A phenylalanine sits at the very end of the target's chain, offering a flat, greasy ring to anything that docks nearby. The target is a DUF4430 domain-containing protein from a candidate division KSB1 bacterium, and the binder is a nanobody. Every complex here is a computer model, and every binding outcome is a prediction drawn from those models.

Target sequence: MTIRHTRLKWFLSLFFVLLGWSFTAAQTANEVSVTIEIFADSTNHLVATLRVPAGANAREVMDKHFKMDYADFTHRFVSGIAGFKAAAKDRKFWKLEIDGEASKVGIAEVKITKPMRLRWVMASF

Starting nanobody: QVQLQESGGGLVQPGGSLRLSCAASGSILSSYIVGWYRQPPGKQREWVATISPDGEIDYADSVKGRFAISRDNAKNTVYLQMNDLKPEDTAVYYCNALKFSRPSWGQGTQVTVSS

This is the structural model for those sequences.
Amino acid sequence: MTIRHTRLKWFLSLFFVLLGWSFTAAQTANEVSVTIEIFADSTNHLVATLRVPAGANAREVMDKHFKMDYADFTHRFVSGIAGFKAAAKDRKFWKLEIDGEASKVGIAEVKITKPMRLRWVMASF
Amino acid sequence: QVQLQESGGGLVQPGGSLRLSCAASGSILSSYIVGWYRQPPGKQREWVATISPDGEIDYADSVKGRFAISRDNAKNTVYLQMNDLKPEDTAVYYCNALKFSRPSWGQGTQVTVSS
Repeated sequence: MTIRHTRLKWFLSLFFVLLGWSFTAAQTANEVSVTIEIFADSTNHLVATLRVPAGANAREVMDKHFKMDYADFTHRFVSGIAGFKAAAKDRKFWKLEIDGEASKVGIAEVKITKPMRLRWVMASF
Repeated sequence: QVQLQESGGGLVQPGGSLRLSCAASGSILSSYIVGWYRQPPGKQREWVATISPDGEIDYADSVKGRFAISRDNAKNTVYLQMNDLKPEDTAVYYCNALKFSRPSWGQGTQVTVSS
């Protein structure tokens, strides 16, 4: 039902970044875990767990680890993640949930100050 | 929590024109993807046109060259100019504003094209 395959490329890329961050961050700052869940459709879904510096900007984390497309120059409206585009002509959008609840703010306003789950779902409207 | 009010629908003869308006309150439309959708009698709602926050515009093939979407930021309003109207354009027209996690629909305005 739910596709549970994590793309090996994405998973390995996140592991390399995590190792790099762990070595660097252990010298300067607390790290926190962020779980990023991306549900593009019933057959395509990714889960990645990252360690990031406490207080990291979530949009910067997403931009660093995933192919992100935005509908606006200021990068506040996410229109694509990992090559999966949410086209308004198809009545689709990328919904953001934070710890199981729909976000009231865009990804650019989210700070990762404690362990959290960012879940993206390609949703219909 | 943007609220949308469509207006400008009506009865028109084939070949005629109408201009639909989607006026917004509660938020600024220029930061949304705004679209026109229509529901013909007995059919599913279908996409007509969109305008992005950056001003990029796209149209369904069936309306290209006849319809024009535009935005007036000072009036917080998006328009659909519909020219050369045809019976198959008969539908309830809906405005949608999409940002982040919250799509918002207007109530719809009826367009009827009949001879």

Residues are numbered sequentially along each chain, without an antibody numbering scheme. At the outset, the nanobody's CDR3 loop and framework surround that terminal ring, the target's Phe125, while CDR1 meets target Phe77 and CDR2 meets target Asp72 and Phe73. Each variant edits the working design, the best nanobody so far, and is compared with it.

Q: What happens with S31R/P53F/N96Y, an edit in each CDR?

A: Affinity is expected to fall sharply, and the model cannot place the variant with confidence. Binder Ser31 and Pro53 had little or no contact, but Asn96 lay against target Phe125. All the replacements are larger, so crowding is plausible, though there is no reliable structure to confirm it.

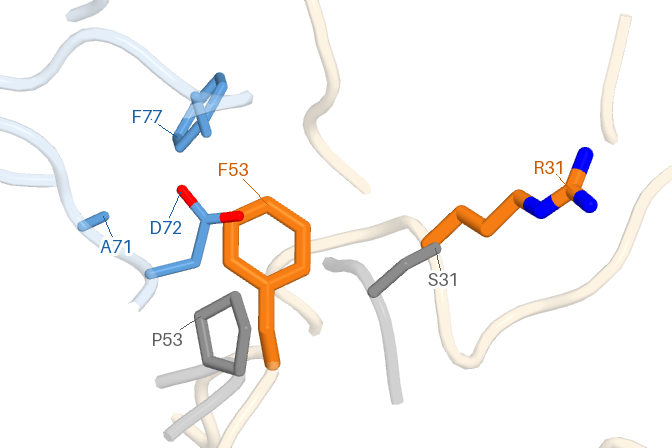
P53F and S31R near target Ala71, Asp72 and Phe77, with old side chains in gray, new ones in orange and target residues in blue. Each close-up shows one of several predicted models, with close polar atoms joined by dashes; the description keeps to bonds found in a majority of the models.

Q: How does I33L/P53G/N96D fare?

A: It is expected to reduce affinity greatly, again without a trustworthy docking. Binder Ile33 touched target Phe77, and leucine changes its branching. Glycine may loosen CDR2, while aspartate puts a charge where Asn96 met the target's Phe125 ring. Any of these could matter.

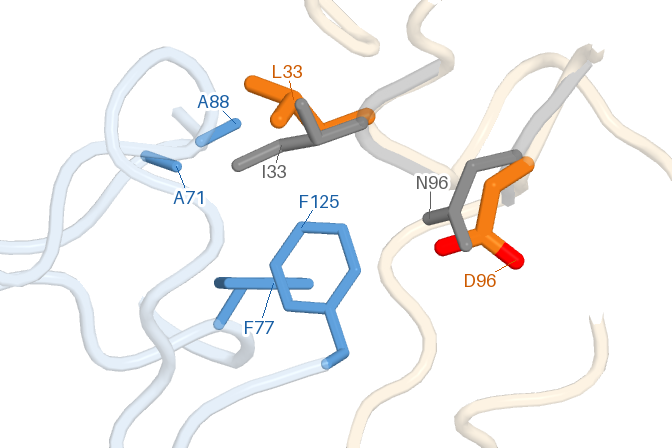
I33L and N96D, laid onto the earlier design's pose, with target Phe77, Ala88 and Phe125.

Q: What about K99D/F100Y in CDR3?

A: This pair is expected to enhance affinity, and it becomes the working design. Binder Asp99 only grazes target Phe77, where lysine had rested. Tyr100 keeps the old ring's contacts with target Arg76 and Gly106 and adds Phe77 and Val105. Binder Ser101 shifts its hydrogen bond from the backbone of target Leu96 to that of Ser103. Broader ring contact may help, as may a negative charge near Arg76.

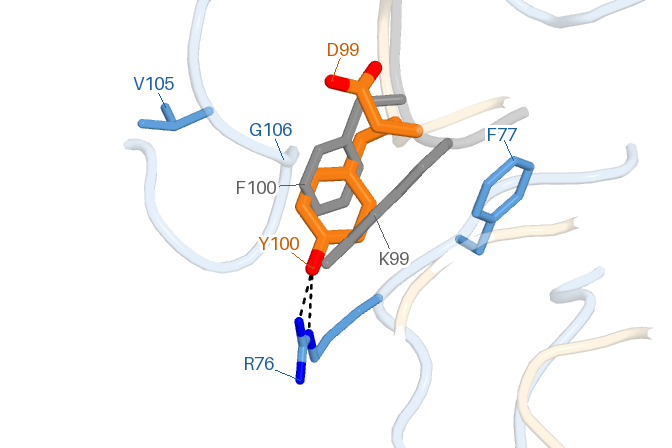
F100Y and K99D with target Arg76, Phe77, Val105 and Gly106.

Q: Staying in CDR3, what does L98I/R102S/P103A do?

A: Affinity is expected to improve, so these edits are carried forward. Binder Ile98 meets target Phe93 and Phe125 as leucine did, Ser102 is peripheral, and Ala103 keeps Phe125 while losing Phe93. Binder Tyr100 gains a backbone-to-backbone hydrogen bond with target Leu96, and framework Trp47 reaches target Ala88. Shedding a rigid proline and a long arginine may let the loop settle.

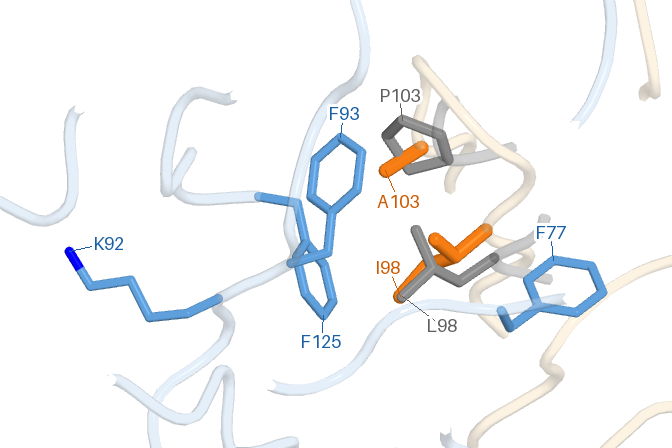
L98I and P103A with target Phe77, Phe93 and Phe125.

Q: Where does I33V/S101I/A103L lead?

A: To a large expected loss of affinity, with no dependable binding position. Valine shortens the binder side chain that touched target Phe77. Isoleucine replaces a small serine that hydrogen-bonded to the backbone of target Ser103, and leucine adds bulk beside target Phe125, where room may be limited.

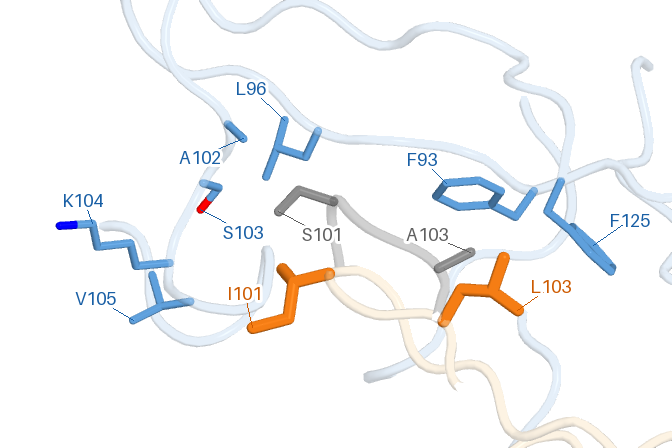
S101I and A103L with target Phe93, Ala102, Ser103 and Phe125.

Q: And the hydrophobic set D54I/D99M/A103I?

A: The set is expected to weaken binding severely, and its placement is uncertain. Binder Asp54 sat near the like charge of target Asp72, but it also hydrogen-bonded to the backbone of target Phe73, which an isoleucine side chain cannot do. Asp99 made only light contact, while binder position 103 again grows next to target Phe125.

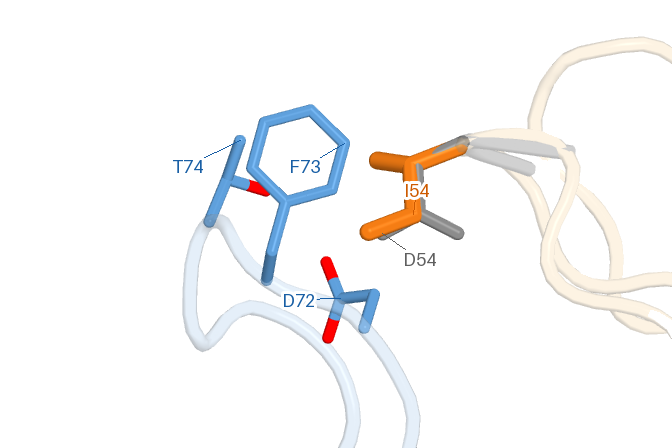
D54I, laid onto the earlier design's pose, with target Asp72, Phe73 and Thr74.

Q: How do the polar edits I33T/I98T/S101N compare?

A: Expected affinity drops steeply. Binder Thr33 still touches target Phe77, Thr98 still meets target Phe93 and Phe125, and Asn101 keeps the hydrogen bond to target Ser103. Binder Tyr100 trades target Phe77 for Ser103 and Lys104. With so much contact preserved, the cost may lie in chemistry, since threonine brings a hydroxyl to rings that had hydrocarbon partners.

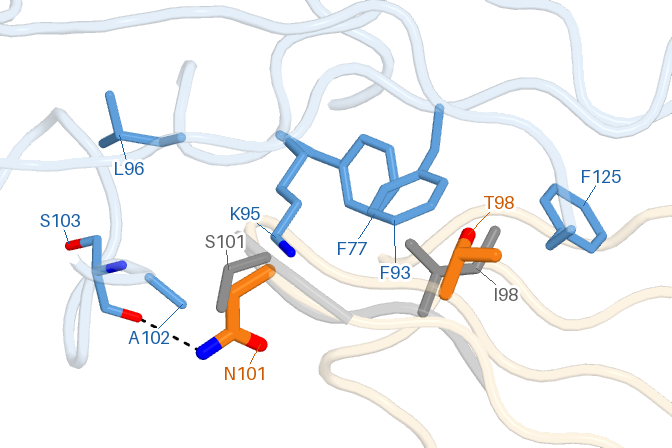
S101N and I98T with target Phe93, Ala102, Ser103 and Phe125.

Q: What comes of D54Y/Y100I/S102I?

A: A large reduction in affinity is expected. Binder Tyr54 stays against target Asp72 and Phe73 but loses the hydrogen bond. Ile100 covers much of the tyrosine's patch without its backbone bond to target Leu96, and Ile102 remains peripheral. A new salt bridge from binder Asp99 to target Arg76 apparently cannot compensate.

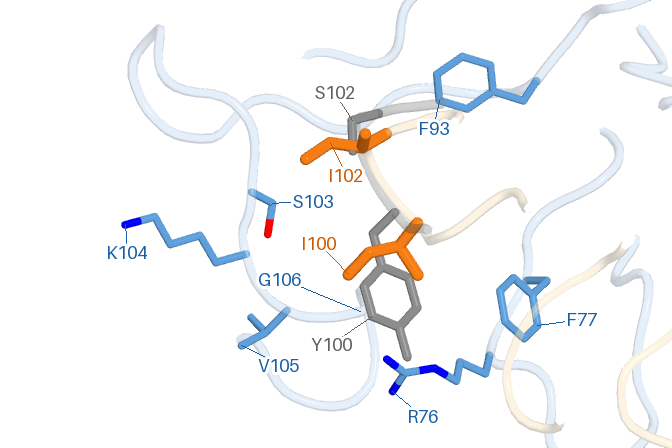
Y100I and S102I with target Arg76, Phe77, Phe93, Val105 and Gly106.

Q: What is the effect of T50K/P53T/D99L?

A: It is expected to cut affinity heavily. Binder position 50 still brushes target Ala88, position 53 still rests on target Phe77, and position 99 still skims target Phe77 and Phe93. The contacts do not explain this result.

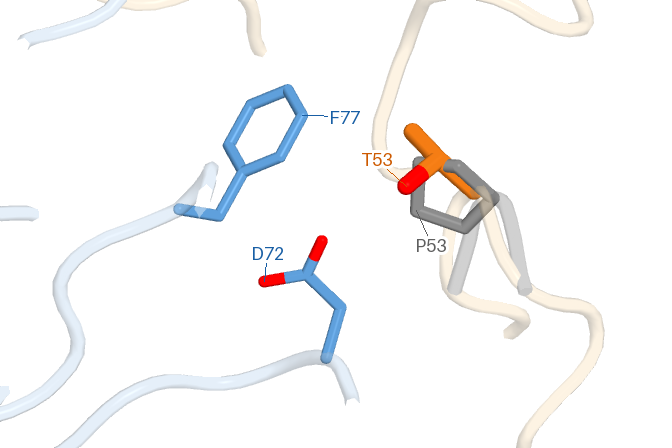
P53T with target Asp72 and Phe77.

Q: How about P53L/E56D/A103R?

A: Binding is expected to be much weaker. Binder Leu53 keeps target Phe77 and adds Asp72, Asp56 loses a faint contact, and Arg103 reaches target Phe93 as well as Phe125. Elsewhere, binder Trp47, Tyr100 and Ser101 each give up some packing, perhaps because the long arginine nudges the nanobody aside.

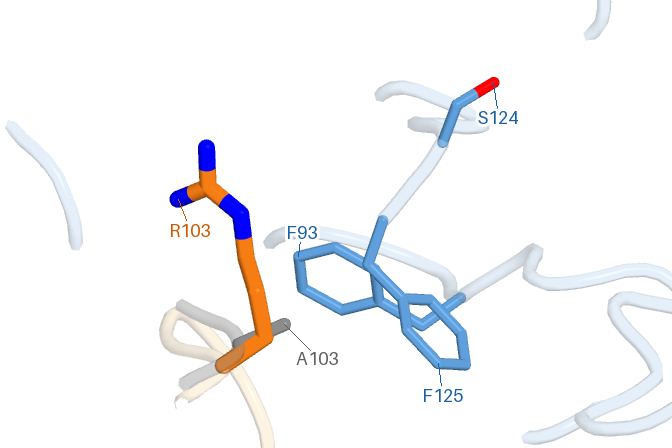
A103R with target Phe93, Ser124 and Phe125.

Q: What does Y100R/S102F bring?

A: The variant is expected to reduce affinity substantially. Binder Arg100 retains the backbone bond to target Leu96 and contact with Gly106, but loses Phe77 and Val105. Binder Phe102 finds target Ala102, while neighboring Ser101 loses its packing there. A flexible, charged chain seems a poor stand-in for the tyrosine ring.

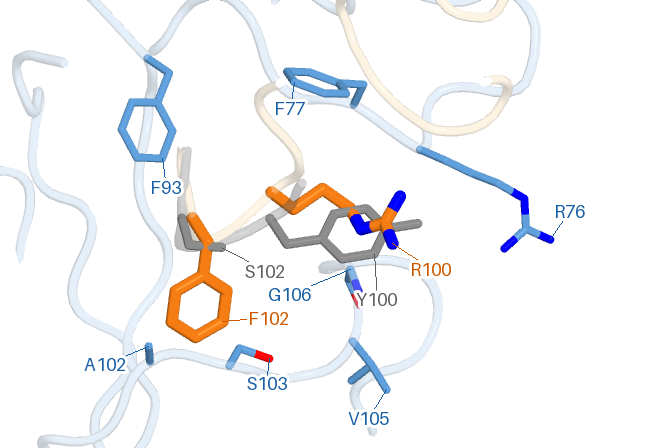
Y100R and S102F with target Phe77, Ala102, Val105 and Gly106.

Q: What happens with I33L/N96T/Y100F?

A: Affinity is expected to decline, though less drastically. Binder Leu33 and Thr96 keep their respective target partners, Phe77 and Phe125. Phe100 holds the backbone bond to target Leu96 and stays on Val105 and Gly106, but leaves Phe77. The missing hydroxyl may matter, although the other edits could share the blame.

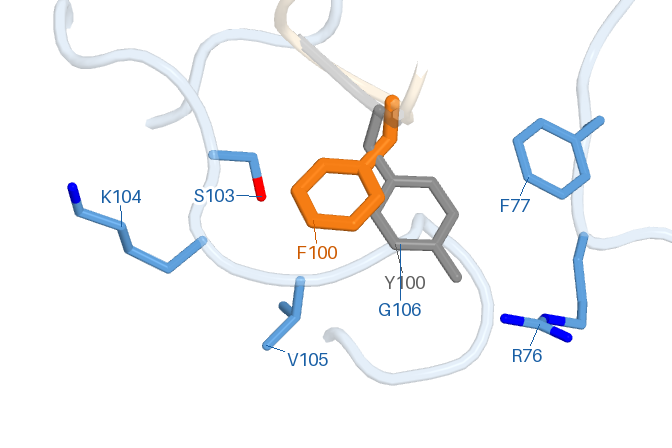
Y100F with target Phe77, Val105 and Gly106.

Q: And with I98T/Y100L/S101V?

A: Here the expected loss of affinity is large. Binder Thr98 again sets a polar group by target Phe93 and Phe125. Leu100 keeps only target Gly106, and Val101 loses the hydrogen bond to target Ser103. Both of CDR3's hydrogen-bond anchors to the target backbone are gone, which plausibly loosens the loop.

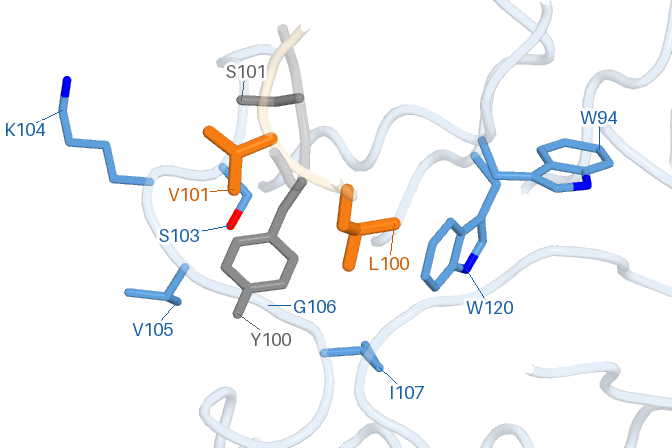
Y100L and S101V with target Ser103, Lys104, Val105 and Gly106.

Q: How does N96S/I98S/A103L turn out?

A: It is expected to bind far more weakly, and no reliable complex emerges. All of these binder positions touched target Phe125, and Ile98 also met Phe93. Serine at 98 removes hydrophobic surface while leucine at 103 adds bulk, so the fit around those rings may be spoiled from both sides.

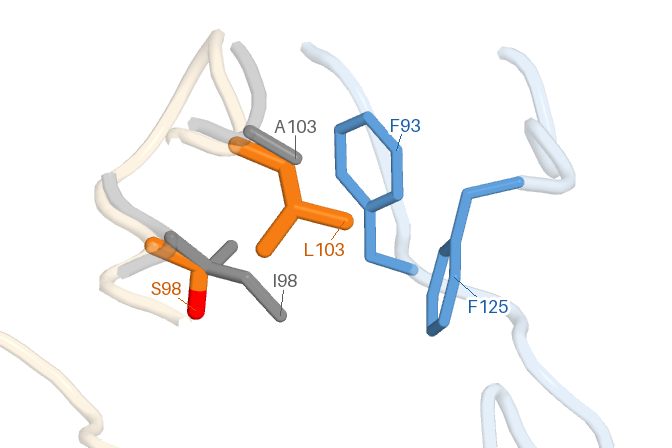
I98S and A103L with target Phe93 and Phe125.

Q: What does I33R/P53L/I98V do?

A: It is expected to enhance affinity and takes over as the working design. Binder Arg33 keeps target Phe77, reaches Ala88, and hydrogen-bonds to the backbones of Ala86 and Lys92. Arginine suits this role, with a greasy stem and a tip that donates hydrogen bonds. Binder Leu53 stays on target Phe77, and Val98 now touches that ring along with Phe93 and Phe125. Binder Tyr100 leaves Phe77 for target Ser103 and Lys104, bonding to the latter's backbone. Arg33 is a tempting explanation, but no variant isolates it.

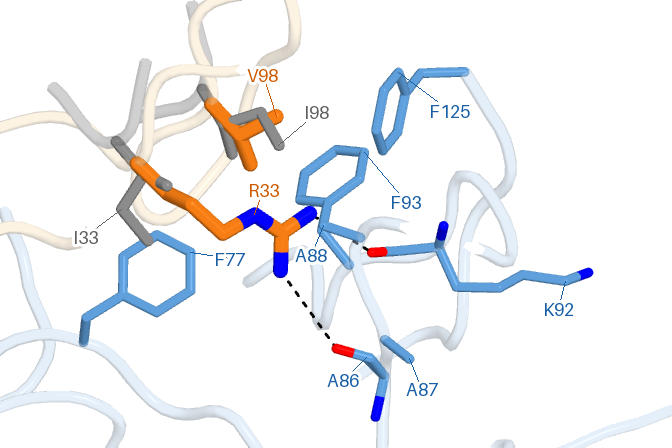
I33R and I98V with target Phe77, Ala86, Ala88, Lys92, Phe93 and Phe125.

Q: What follows from S31A/V98E?

A: Expected affinity falls a long way. Binder position 31 has no steady contact before or after, which points toward Glu98. It loses target Phe93 and places a carboxylate against Phe77 and Phe125, where shedding its water is probably costly.

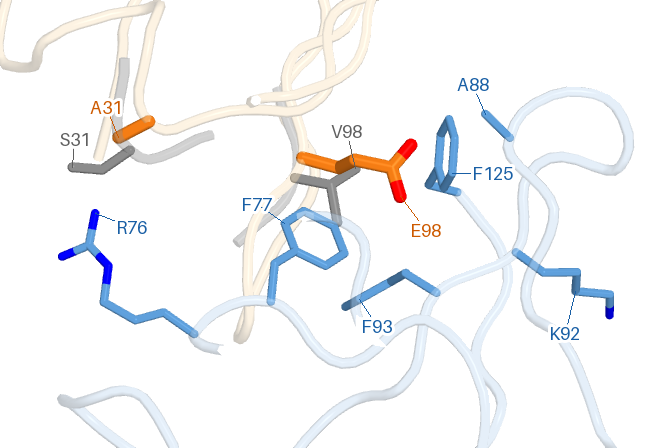
V98E and S31A with target Phe77, Phe93 and Phe125.

Q: What about N96S/A103G?

A: Affinity is expected to stay about the same, and the edits are not kept. Binder Ser96 still meets target Phe125, while Gly103 only skims Phe93 and Phe125, both of which alanine contacted in the working design. Small residues seem tolerated here, suggesting that N96S was not the main trouble in N96S/I98S/A103L.

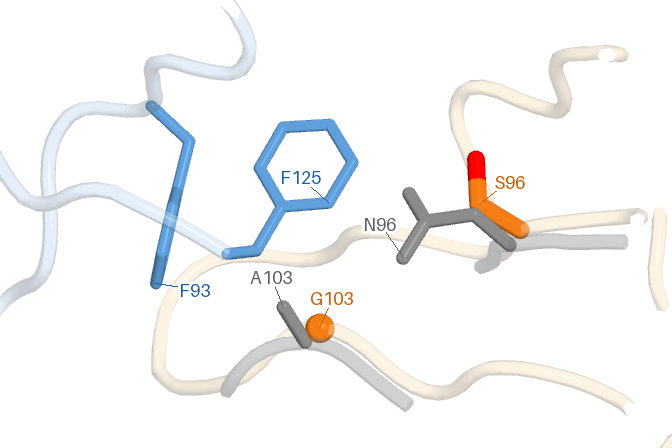
A103G and N96S with target Phe93 and Phe125.

Q: How does S31D/S52K/L53F compare?

A: This variant is expected to reduce affinity. Binder Asp31 grazes target Arg76, Lys52 remains marginal at target Ala71, and Phe53 keeps target Phe77. The clearer change is indirect: binder Tyr100 gains a hydrogen bond to Arg76 but gives up target Ser103 and Lys104, possibly a poor trade.

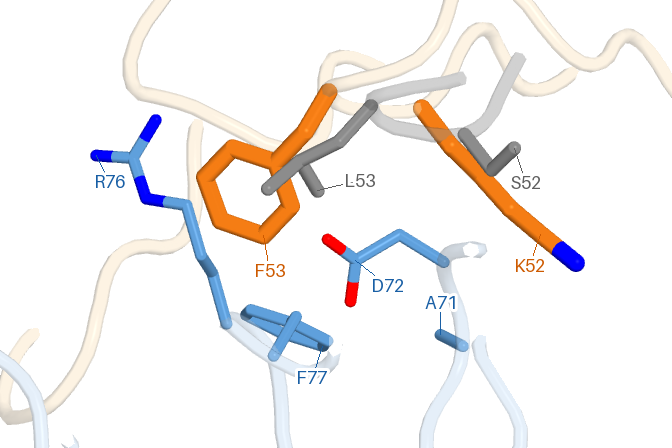
L53F and S52K with target Ala71, Asp72, Arg76 and Phe77.

Q: What does S31Q/V98K do?

A: A steep drop in affinity is expected. Binder Gln31 finds no steady partner, and Lys98 keeps target Phe93 and Phe125 but loses Phe77. Binder Arg33 and Tyr37 also lose their hydrogen bonds to the backbones of target Lys92 and Ala88, respectively. Either charge at position 98 appears to suit this aromatic patch poorly.

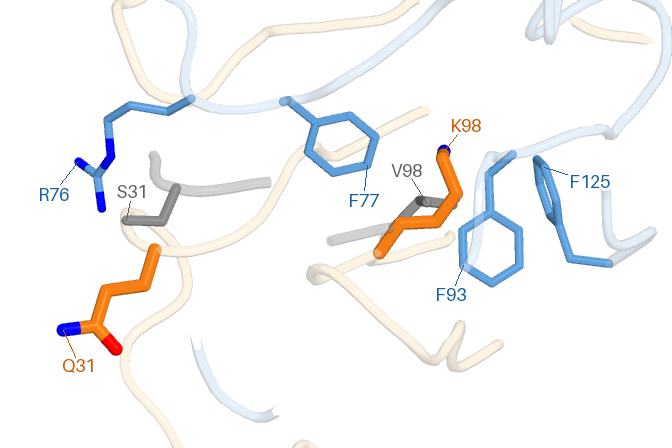
V98K and S31Q with target Arg76, Phe77, Phe93 and Phe125.

The best design overall is the one reached with I33R/P53L/I98V. Relative to the start, it carries I33R/P53L/L98V/K99D/F100Y/R102S/P103A. Its modeled interface is confident, and its predicted affinity is much higher.

Final nanobody: QVQLQESGGGLVQPGGSLRLSCAASGSILSSYRVGWYRQPPGKQREWVATISLDGEIDYADSVKGRFAISRDNAKNTVYLQMNDLKPEDTAVYYCNAVDYSSASWGQGTQVTVSS

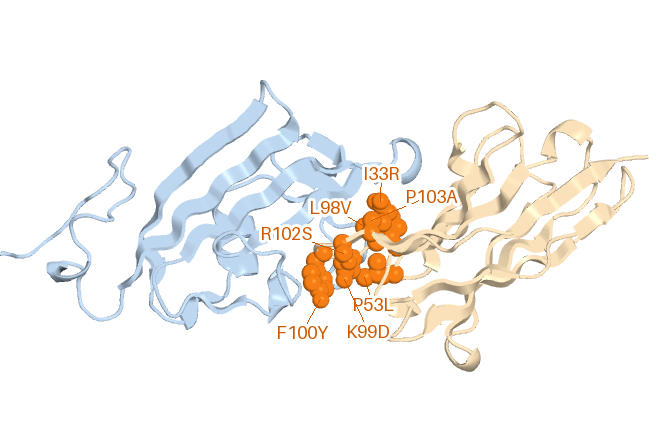
The whole final complex, with the target in pale blue, the binder in pale orange and side chains that differ from the start as orange spheres.

So what does this target want? The predictions favor hydrophobic cover for its Phe77, Phe93 and Phe125. Binder position 98 touches all of them and does best with a branched hydrocarbon such as valine or isoleucine, while every variant with a polar or charged residue there fares badly. Leu53 adds cover on target Phe77. Around target Phe125, the models favor keeping framework Tyr37 and Trp105, with asparagine or serine at binder position 96 and alanine or glycine at 103.

They also favor hydrogen bonds to the target's backbone: binder Arg33 to Ala86 and Lys92, Tyr37 to Ala88, Asp54 to Phe73, Tyr100 to Leu96 and Lys104, and Ser101 to Ser103. Because edits always come in groups, these preferences are inferences. The changes to avoid, on these predictions, are charge at binder position 98, long or branched side chains at 103, loss of the tyrosine at 100, and hydrophobic replacements for Asp54 or Ser101.